Nanobody substitutions against a bacterial heme NO binding protein

The target is a bacterial heme NO binding protein, with this sequence: MKGIVFHLLHQVVAQQYGEKTWDALLTEAGLQGAYTSLGSYEDAELFKIVGAASRQLGLPPNDIVRWFGRGAIPLLAQHYARVFTPHTDARSFVLTLNSVIHPEVRKMYPGADVPNFDFDTSSPEVLVMHYRSKRKMCSFAEGLLLGAADHFGESATIDHTQCMHRGDPQCELRIRFAPAGGA

The starting nanobody, numbered sequentially along the chain, is: EVQLVESGGGLVQPGGSLRLSCAASGRTSSIGAMAWYRQAPGKGRELVAGILARDLVLYADSVKGRFTISRDNAKNTLYLQMNSLRPEDTAVYYCAALPRGEGFFDLRRPGDDLYWGQGTLVTVSS

Structure prediction before any mutation:
Amino acid sequence: MKGIVFHLLHQVVAQQYGEKTWDALLTEAGLQGAYTSLGSYEDAELFKIVGAASRQLGLPPNDIVRWFGRGAIPLLAQHYARVFTPHTDARSFVLTLNSVIHPEVRKMYPGADVPNFDFDTSSPEVLVMHYRSKRKMCSFAEGLLLGAADHFGESATIDHTQCMHRGDPQCELRIRFAPAGGA
Amino acid sequence: EVQLVESGGGLVQPGGSLRLSCAASGRTSSIGAMAWYRQAPGKGRELVAGILARDLVLYADSVKGRFTISRDNAKNTLYLQMNSLRPEDTAVYYCAALPRGEGFFDLRRPGDDLYWGQGTLVTVSS
Repeated sequence: MKGIVFHLLHQVVAQQYGEKTWDALLTEAGLQGAYTSLGSYEDAELFKIVGAASRQLGLPPNDIVRWFGRGAIPLLAQHYARVFTPHTDARSFVLTLNSVIHPEVRKMYPGADVPNFDFDTSSPEVLVMHYRSKRKMCSFAEGLLLGAADHFGESATIDHTQCMHRGDPQCELRIRFAPAGGA
Repeated sequence: EVQLVESGGGLVQPGGSLRLSCAASGRTSSIGAMAWYRQAPGKGRELVAGILARDLVLYADSVKGRFTISRDNAKNTLYLQMNSLRPEDTAVYYCAALPRGEGFFDLRRPGDDLYWGQGTLVTVSS
């Protein structure tokens, strides 16, 4: 797990709950928290921090991970605007994950392990995304999709029809983007 | 410093609906999380629903699928849409606000740091 992921989580937590909350999560997780963006760290460290937040909030870990993914998009758009600015809608942005966005991430963060997604684009109304990873972080992907919709002034409805956490061989997400209601 | 005023309580038949409102005033910029609690006669105060963050919404198991919490930040107002009401939902309903920077908080065990409204009575009876 690249240190940038831990920095994003730190920023999402600190913006909403303060630095003392971040420090308390690290303490409960038994972690020092000396992350550098270019460093590589064990995936278990992330899951320990999520587990601590889950216990303190009384919420399922996947809800925490989804919240993190959604909150990360504004930070990513602020720091890496050039991967967002070519797009005018969330579907266009998401469809470039494998061909544009993930190659740029690997270039910025050498050794980054980014997931590969399969898309079925046969319907203009429903984007189907398949996700497979040893990390089983499909809730993070859900969060990122919701955040992408937010960024482009849209809303997203996601139906998680297959899930590796339920024993399926991969996750299947059925995604409908729509203009944000009278917000 | 923060004042909370509930409204929308009343008498309703089983299966009916009510919408509770909680208007916040004063130093509303200091509000982080908001929640609804209820207290039935002879029982302790319990969490009904809370908004901790945009996507961190929680419900008591007894109200999931029937109640919807929402917040209008422009109006500084918290809502509770209560559908398919049952006699066991009869209680005084309290709005609560948690100040920003209080850290993570188990809303099911509220401490002394919350601002509270005075409550609104909901009675579900035929």

Nothing here comes from a measurement; every structure and every outcome is a prediction.

The first mutant changes binder Arg54 to Asn and Asp55 to Glu, both in CDR2. Against the template, meaning the best design so far and for now the starting nanobody, it is predicted to be worse. One substitution removes a positive charge and the other lengthens an acidic side chain. Neither design can be placed reliably on the target, so contacts cannot explain the difference. The template stays.

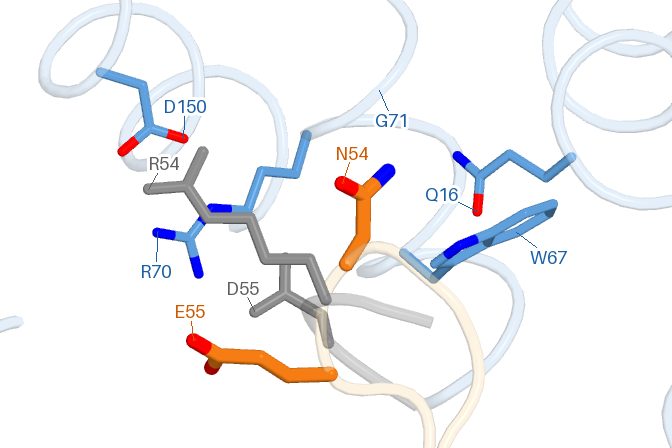
Arg54 to Asn and Asp55 to Glu, with old side chains in gray, new ones in orange, and target residues including Trp67, Arg70 and Asp150 in blue. In every panel, a dashed line is a polar contact in that particular model; the text counts only contacts that most of the models share.

For the binder carrying Gly32 to Ala in CDR1 and Phe105 to Gly in CDR3, predicted association with the target is strongly favored over the template. A defined binding mode appears, in which binder Ala32 makes a backbone hydrogen bond to target Gln16 and rests against target Tyr17. Binder Gly105 makes no lasting contact. Alanine may steady its loop, or removing the phenyl ring may relieve an obstruction, but the effects cannot be separated. This mutant becomes the template.

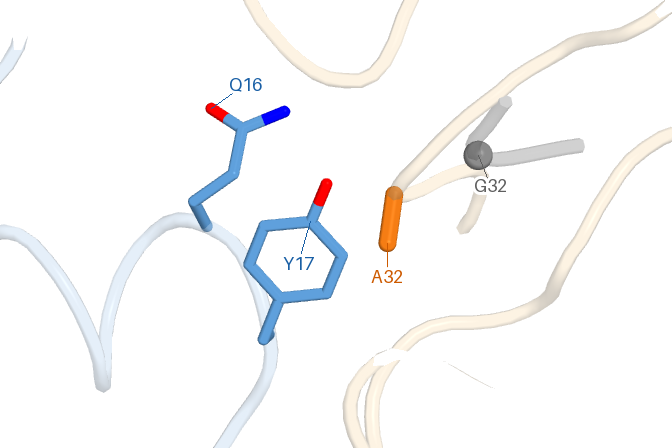
Gly32 to Ala, shown with target Gln16 and Tyr17.

If binder Asp55 goes to Gly and Phe104 to Ser, the template is expected to remain by far the better binder. In the template, Asp55 forms a salt bridge with target Arg70, while Phe104 lies among target Tyr17, Thr21, Leu25, Ala53, Gln56 and Leu57. Glycine cannot pair with a charge, and small, polar serine is a poor match for that largely hydrophobic patch. Either loss could explain why the mutant has no dependable placement.

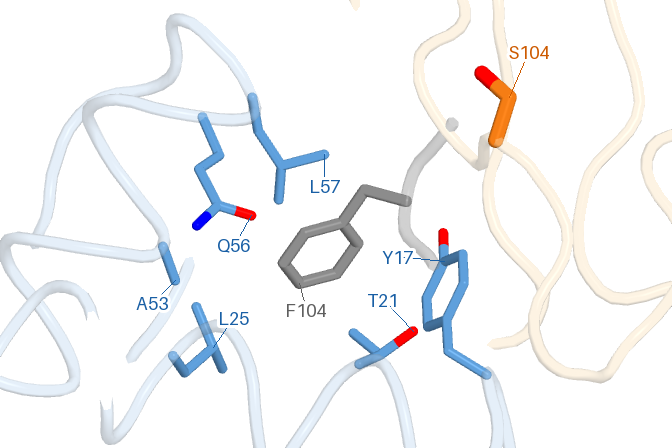
Phe104 to Ser, overlaid on the template's pose, with target Tyr17, Thr21, Leu25 and Leu57.

Binder Arg100 to Asn, alone, versus the template: predicted worse. This CDR3 arginine hydrogen bonds to the backbone of target Gln15 and lies along Gln16, Tyr17 and Gly18, where a target helix gives way to a loop. With asparagine, the binding mode becomes uncertain. Helix ends of this kind expose carbonyl oxygens, so a long, positively charged side chain may suit the spot better than a short, neutral one.

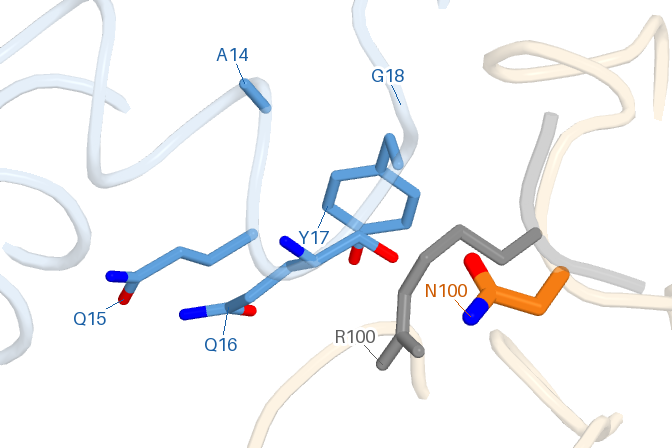
Arg100 to Asn, shown with target residues Ala14 through Gly18.

For the binder carrying Ala53 to Phe together with Arg100 to Asn, modelled association is strongly disfavored relative to the template. Binder Ala53, in CDR2, sits against target Gln16 and Trp67, and the mutant cannot be positioned with confidence. Because the setback exceeds that of Asn100 alone, the phenylalanine probably adds a penalty, perhaps by crowding a space that accommodates a methyl group.

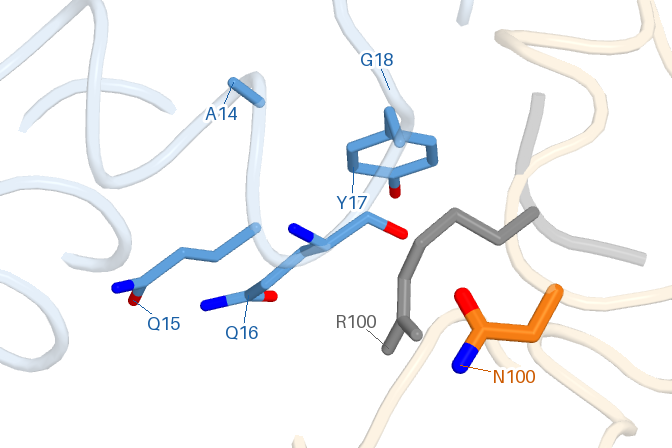
The Arg100 to Asn substitution of this pair, with target Gln15, Gln16 and Tyr17.

If binder Ala32 goes to Ile and Arg54 to Gln, the template is predicted to stay far ahead. Arg54 forms a salt bridge with target Asp150 and lies against target Arg70, despite their like charges. Glutamine would relieve that repulsion but give up the salt bridge, while branched isoleucine may be too bulky beside target Tyr17. The mutant has no settled pose to help distinguish these explanations.

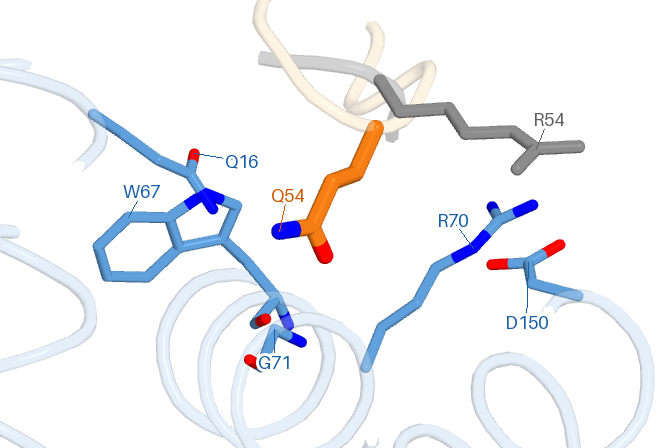
Arg54 to Gln, shown with target Trp67, Arg70 and Asp150.

Binder Phe104 to Leu versus the template: about equivalent in the prediction. Leucine keeps the contacts with target Tyr17, Thr21, Ala53, Gln56 and Leu57, losing only Leu25. This suggests that the patch accepts an aliphatic side chain and has no particular need for an aromatic ring. With no clear gain, the template keeps Phe104.

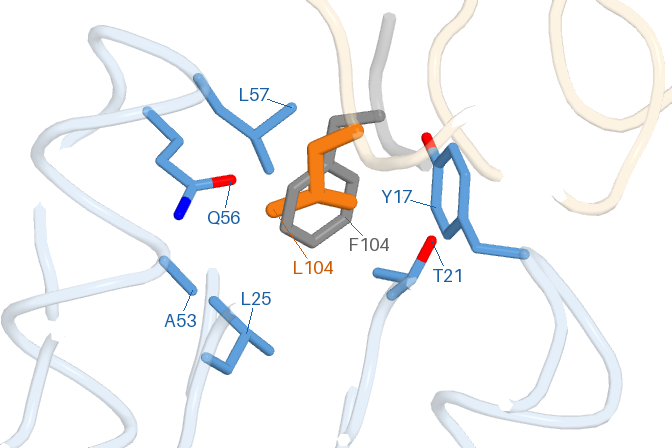
Phe104 to Leu, among target Tyr17, Thr21, Leu25 and Leu57.

For the binder carrying Arg100 to Lys and Phe104 to Ile, computed association is favored over the template. Lys100 only grazes target Gln15, Gln16 and Tyr17, without arginine's hydrogen bond. Ile104 touches a smaller part of the target than phenylalanine, namely Tyr17, Thr21 and Leu57, but adds a backbone hydrogen bond to Thr21.

The surrounding interface shifts too. Binder Glu102 gains a salt bridge with target Lys20 and a backbone hydrogen bond to target Thr21, and binder Leu52 settles against target Tyr17. Meanwhile, binder Ala32 loses its hydrogen bond to target Gln16, and binder Ala53 eases off target Trp67. CDR3 may now sit better along the target helix, though this mutant alone cannot say which substitution is responsible. Both enter the template.

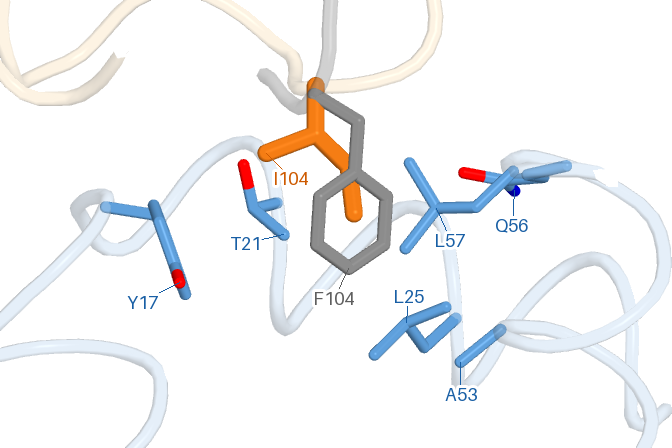
Phe104 to Ile, among target Tyr17, Thr21, Leu25 and Leu57.

If binder Gly101 goes to Ala and Arg108 to Tyr, both in CDR3, the template is expected to bind far better than the mutant. Gly101 shares a backbone-to-backbone hydrogen bond with target Tyr17, and Arg108 hydrogen bonds to the backbone of target Leu57. The mutant has no reliable placement. Even a methyl group might disturb the close approach at 101, and tyrosine may be unable to reproduce arginine's flexible reach.

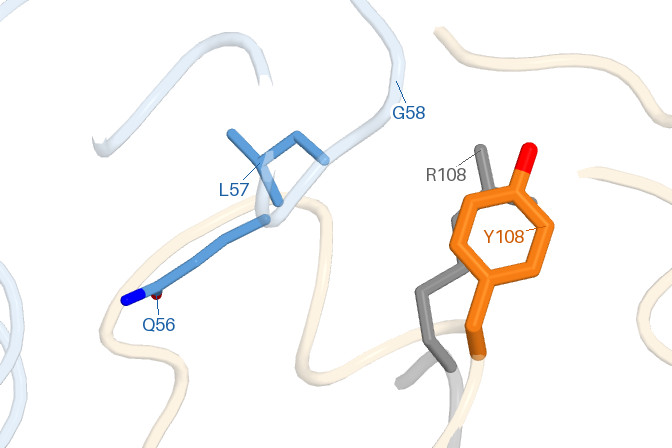
Arg108 to Tyr, overlaid on the template's pose, with target Gln56, Leu57 and Gly58.

Binder Leu58 to Pro with Gly105 to Tyr, versus the template: predicted far worse. The local contacts explain little, since Pro58 in CDR2 still meets target Leu59 and Tyr105, like glycine, only brushes target Gln56. Elsewhere, binder Ala53 regains target Trp67, but binder Glu102 loses its salt bridge and Arg108 its hydrogen bond. Both substitutions restrict backbone freedom, so either might distort the loops that present those groups.

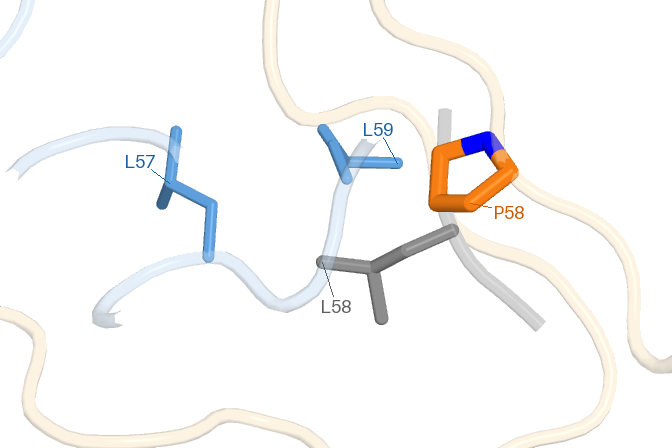
Leu58 to Pro, shown with target Leu57 and Leu59.

For the binder carrying Gly103 to Arg in CDR3, predicted association is favored over the template. Glycine scarcely reaches target Lys20 and Thr21, whereas arginine lies against target Lys20 and Ala24. Binder Arg108 also gains packing against target Leu57, although binder Leu52 loses its packing against target Tyr17. An arginine beside a lysine may look unpromising, but both have long hydrocarbon stems that can touch while the charges point apart. Extra coverage of the helix is thus a plausible source of the gain. Arg103 joins the template.

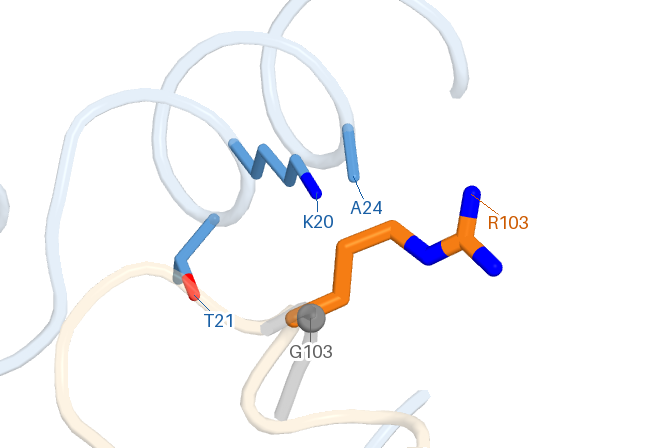
Gly103 to Arg, shown with target Lys20, Thr21 and Ala24.

If binder Val57 goes to Trp and Gly101 to Tyr, the template is predicted to remain much the better binder. At 57, in CDR2, valine and tryptophan both merely skim target Leu59. At 101, tyrosine loses the backbone hydrogen bond with target Tyr17 and offers only a faint contact with target Lys20. That lost bond is the more visible explanation, although a cost from tryptophan cannot be excluded.

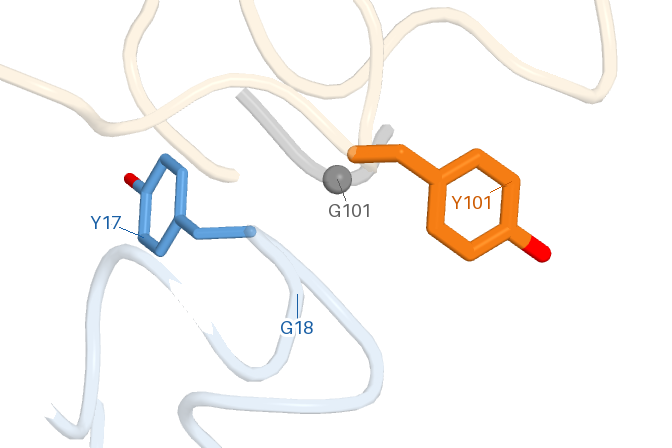
Gly101 to Tyr, shown with target Tyr17 and Gly18.

Binder Leu52 to Tyr with Ala53 to Thr, versus the template: computed to be far worse. Leu52 makes a backbone hydrogen bond to target Tyr17 and touches target Leu57. Tyrosine keeps Leu57 and adds target Leu59 but loses the bond, while Thr53 presses more closely than alanine on target Gln16 and Trp67. Over in CDR3, Glu102 loses its salt bridge and Arg103 its packing. Added bulk in CDR2 may therefore tilt the neighboring loop away from the target.

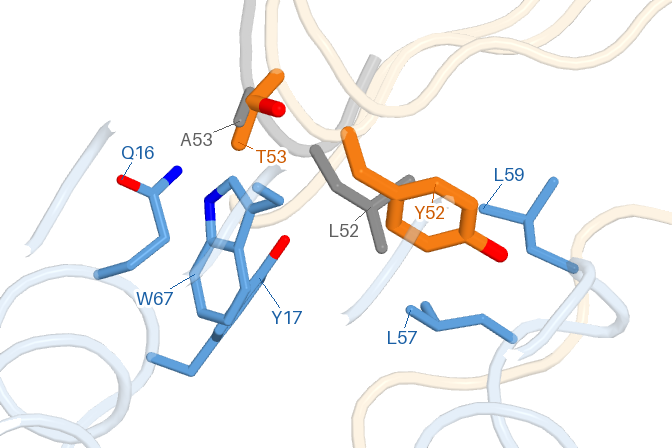
Leu52 to Tyr and Ala53 to Thr, with target Gln16, Tyr17, Leu57, Leu59 and Trp67.

For the binder carrying Leu56 to Phe and Ile104 to Ser, modelled association is heavily disfavored relative to the template. Leu56, in CDR2, nestles against target Leu59, Asp63 and Trp67, where a rigid ring may fit poorly. Serine removes the hydrophobic bulk that Ile104 sets against target Tyr17, Thr21 and Leu57. As with the earlier Ser104 mutant, no trustworthy pose emerges, but in both cases a second substitution could share the blame.

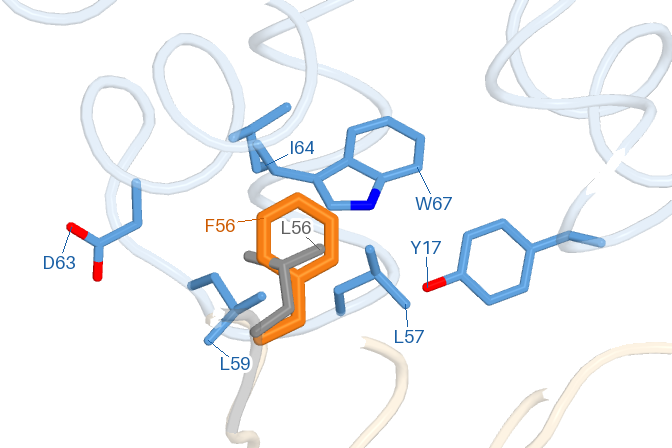
Leu56 to Phe, shown with target Leu59, Asp63, Ile64 and Trp67.

If binder Lys100 returns to Arg and Ile104 to Phe, the template is expected to remain the better binder. Arg100 hydrogen bonds to the backbone of target Ala14. Phe104 makes a backbone hydrogen bond to target Gln56 and spreads over more of the target, including Val13, Leu25 and Trp67, and binder Ala32 recovers its bond to target Gln16. However, binder Glu102 loses its bond to target Thr21, and binder Arg103 leaves target Lys20 and Ala24. The added contacts apparently fail to make up for that looser seating of CDR3.

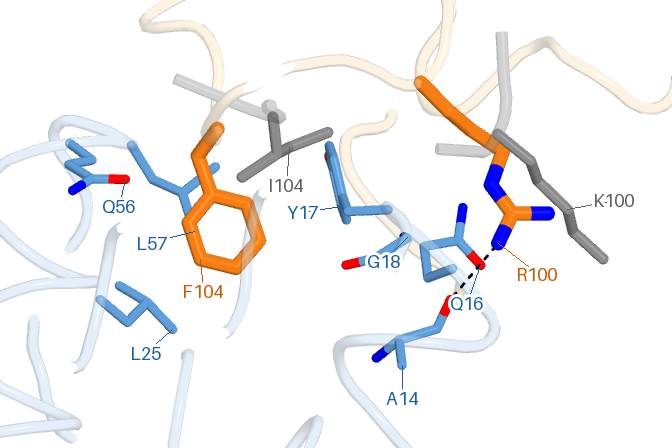
Ile104 to Phe and Lys100 to Arg, with target Ala14, Tyr17, Leu25, Gln56 and Leu57.

Binder Lys100 to Thr with Gly101 to Tyr, versus the template: predicted far worse. Threonine, like lysine, makes only glancing contacts, while Tyr101 again forfeits the backbone bond with target Tyr17. Binder Ala32 and Leu52 gain backbone bonds to target Gln16, but binder Glu102 loses its bond to target Thr21 and binder Arg108 lets go of target Leu57. Every mutant replacing Gly101 fares much worse, which points to a need for glycine, although none changes it alone.

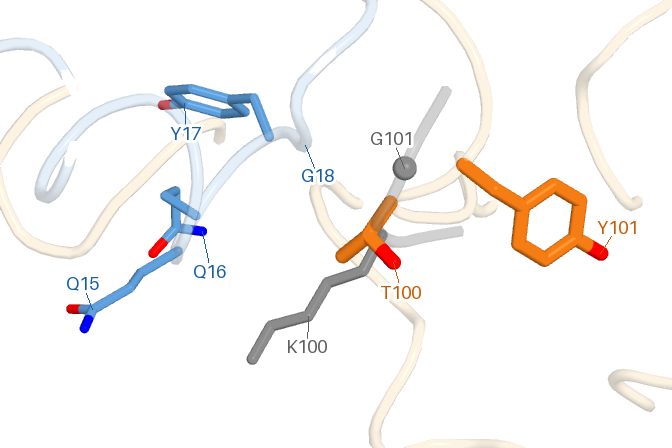
Lys100 to Thr and Gly101 to Tyr, with target residues Gln15 through Gly18.

For the binder carrying only Lys100 to Arg, predicted association is on par with the template. Arginine hydrogen bonds to the backbones of target Ala14 and Gln15, where lysine hardly engages, yet this brings no clear advantage, so Lys100 stays. Since the two residues appear interchangeable, the earlier loss from Arg100 with Phe104 most likely reflects a preference for isoleucine at 104.

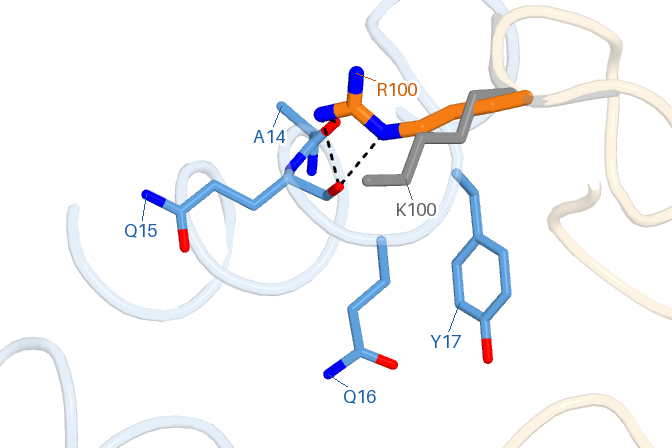
Lys100 to Arg, shown with target Ala14, Gln15, Gln16 and Tyr17.

The best design overall carries Gly32 to Ala, Arg100 to Lys, Gly103 to Arg, Phe104 to Ile and Phe105 to Gly. Its interface is modelled with confidence, and it is predicted to bind far better than the starting nanobody.

Its sequence is: EVQLVESGGGLVQPGGSLRLSCAASGRTSSIAAMAWYRQAPGKGRELVAGILARDLVLYADSVKGRFTISRDNAKNTLYLQMNSLRPEDTAVYYCAALPKGERIGDLRRPGDDLYWGQGTLVTVSS

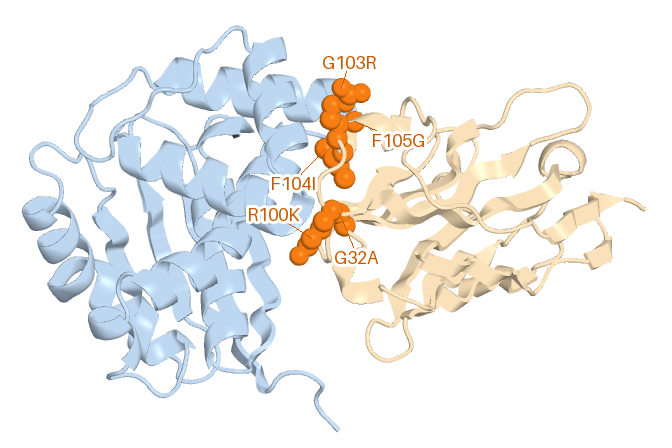
The whole final complex, with the target in pale blue, the binder in pale orange, and side chains that differ from the start as orange spheres.

Against this target, the predictions favor a CDR3 seated closely along target Tyr17, Lys20, Thr21 and Ala24. On the binder, that means glycine at 101 for the backbone hydrogen bond, glutamate at 102 for the salt bridge, arginine at 103 to cover the helix, and a hydrophobic residue at 104, preferably isoleucine. Lysine or arginine serves at 100, and Arg108 holds target Leu57. Small residues are favored at binder positions 32, 53 and 105, though that evidence comes from paired substitutions. In CDR2, the favored design sets leucines at 52, 56 and 58 against the patch formed by target Leu57, Leu59 and Trp67, while binder Arg54 and Asp55 pair with target Asp150 and Arg70, respectively.

The predictions argue against asparagine at 100 and, with the same caution about pairs, against replacing Gly101, putting serine at 104, removing the CDR2 charges, or adding bulk or proline to CDR2. Extra contacts are a poor trade when they loosen the fit of CDR3 against the target.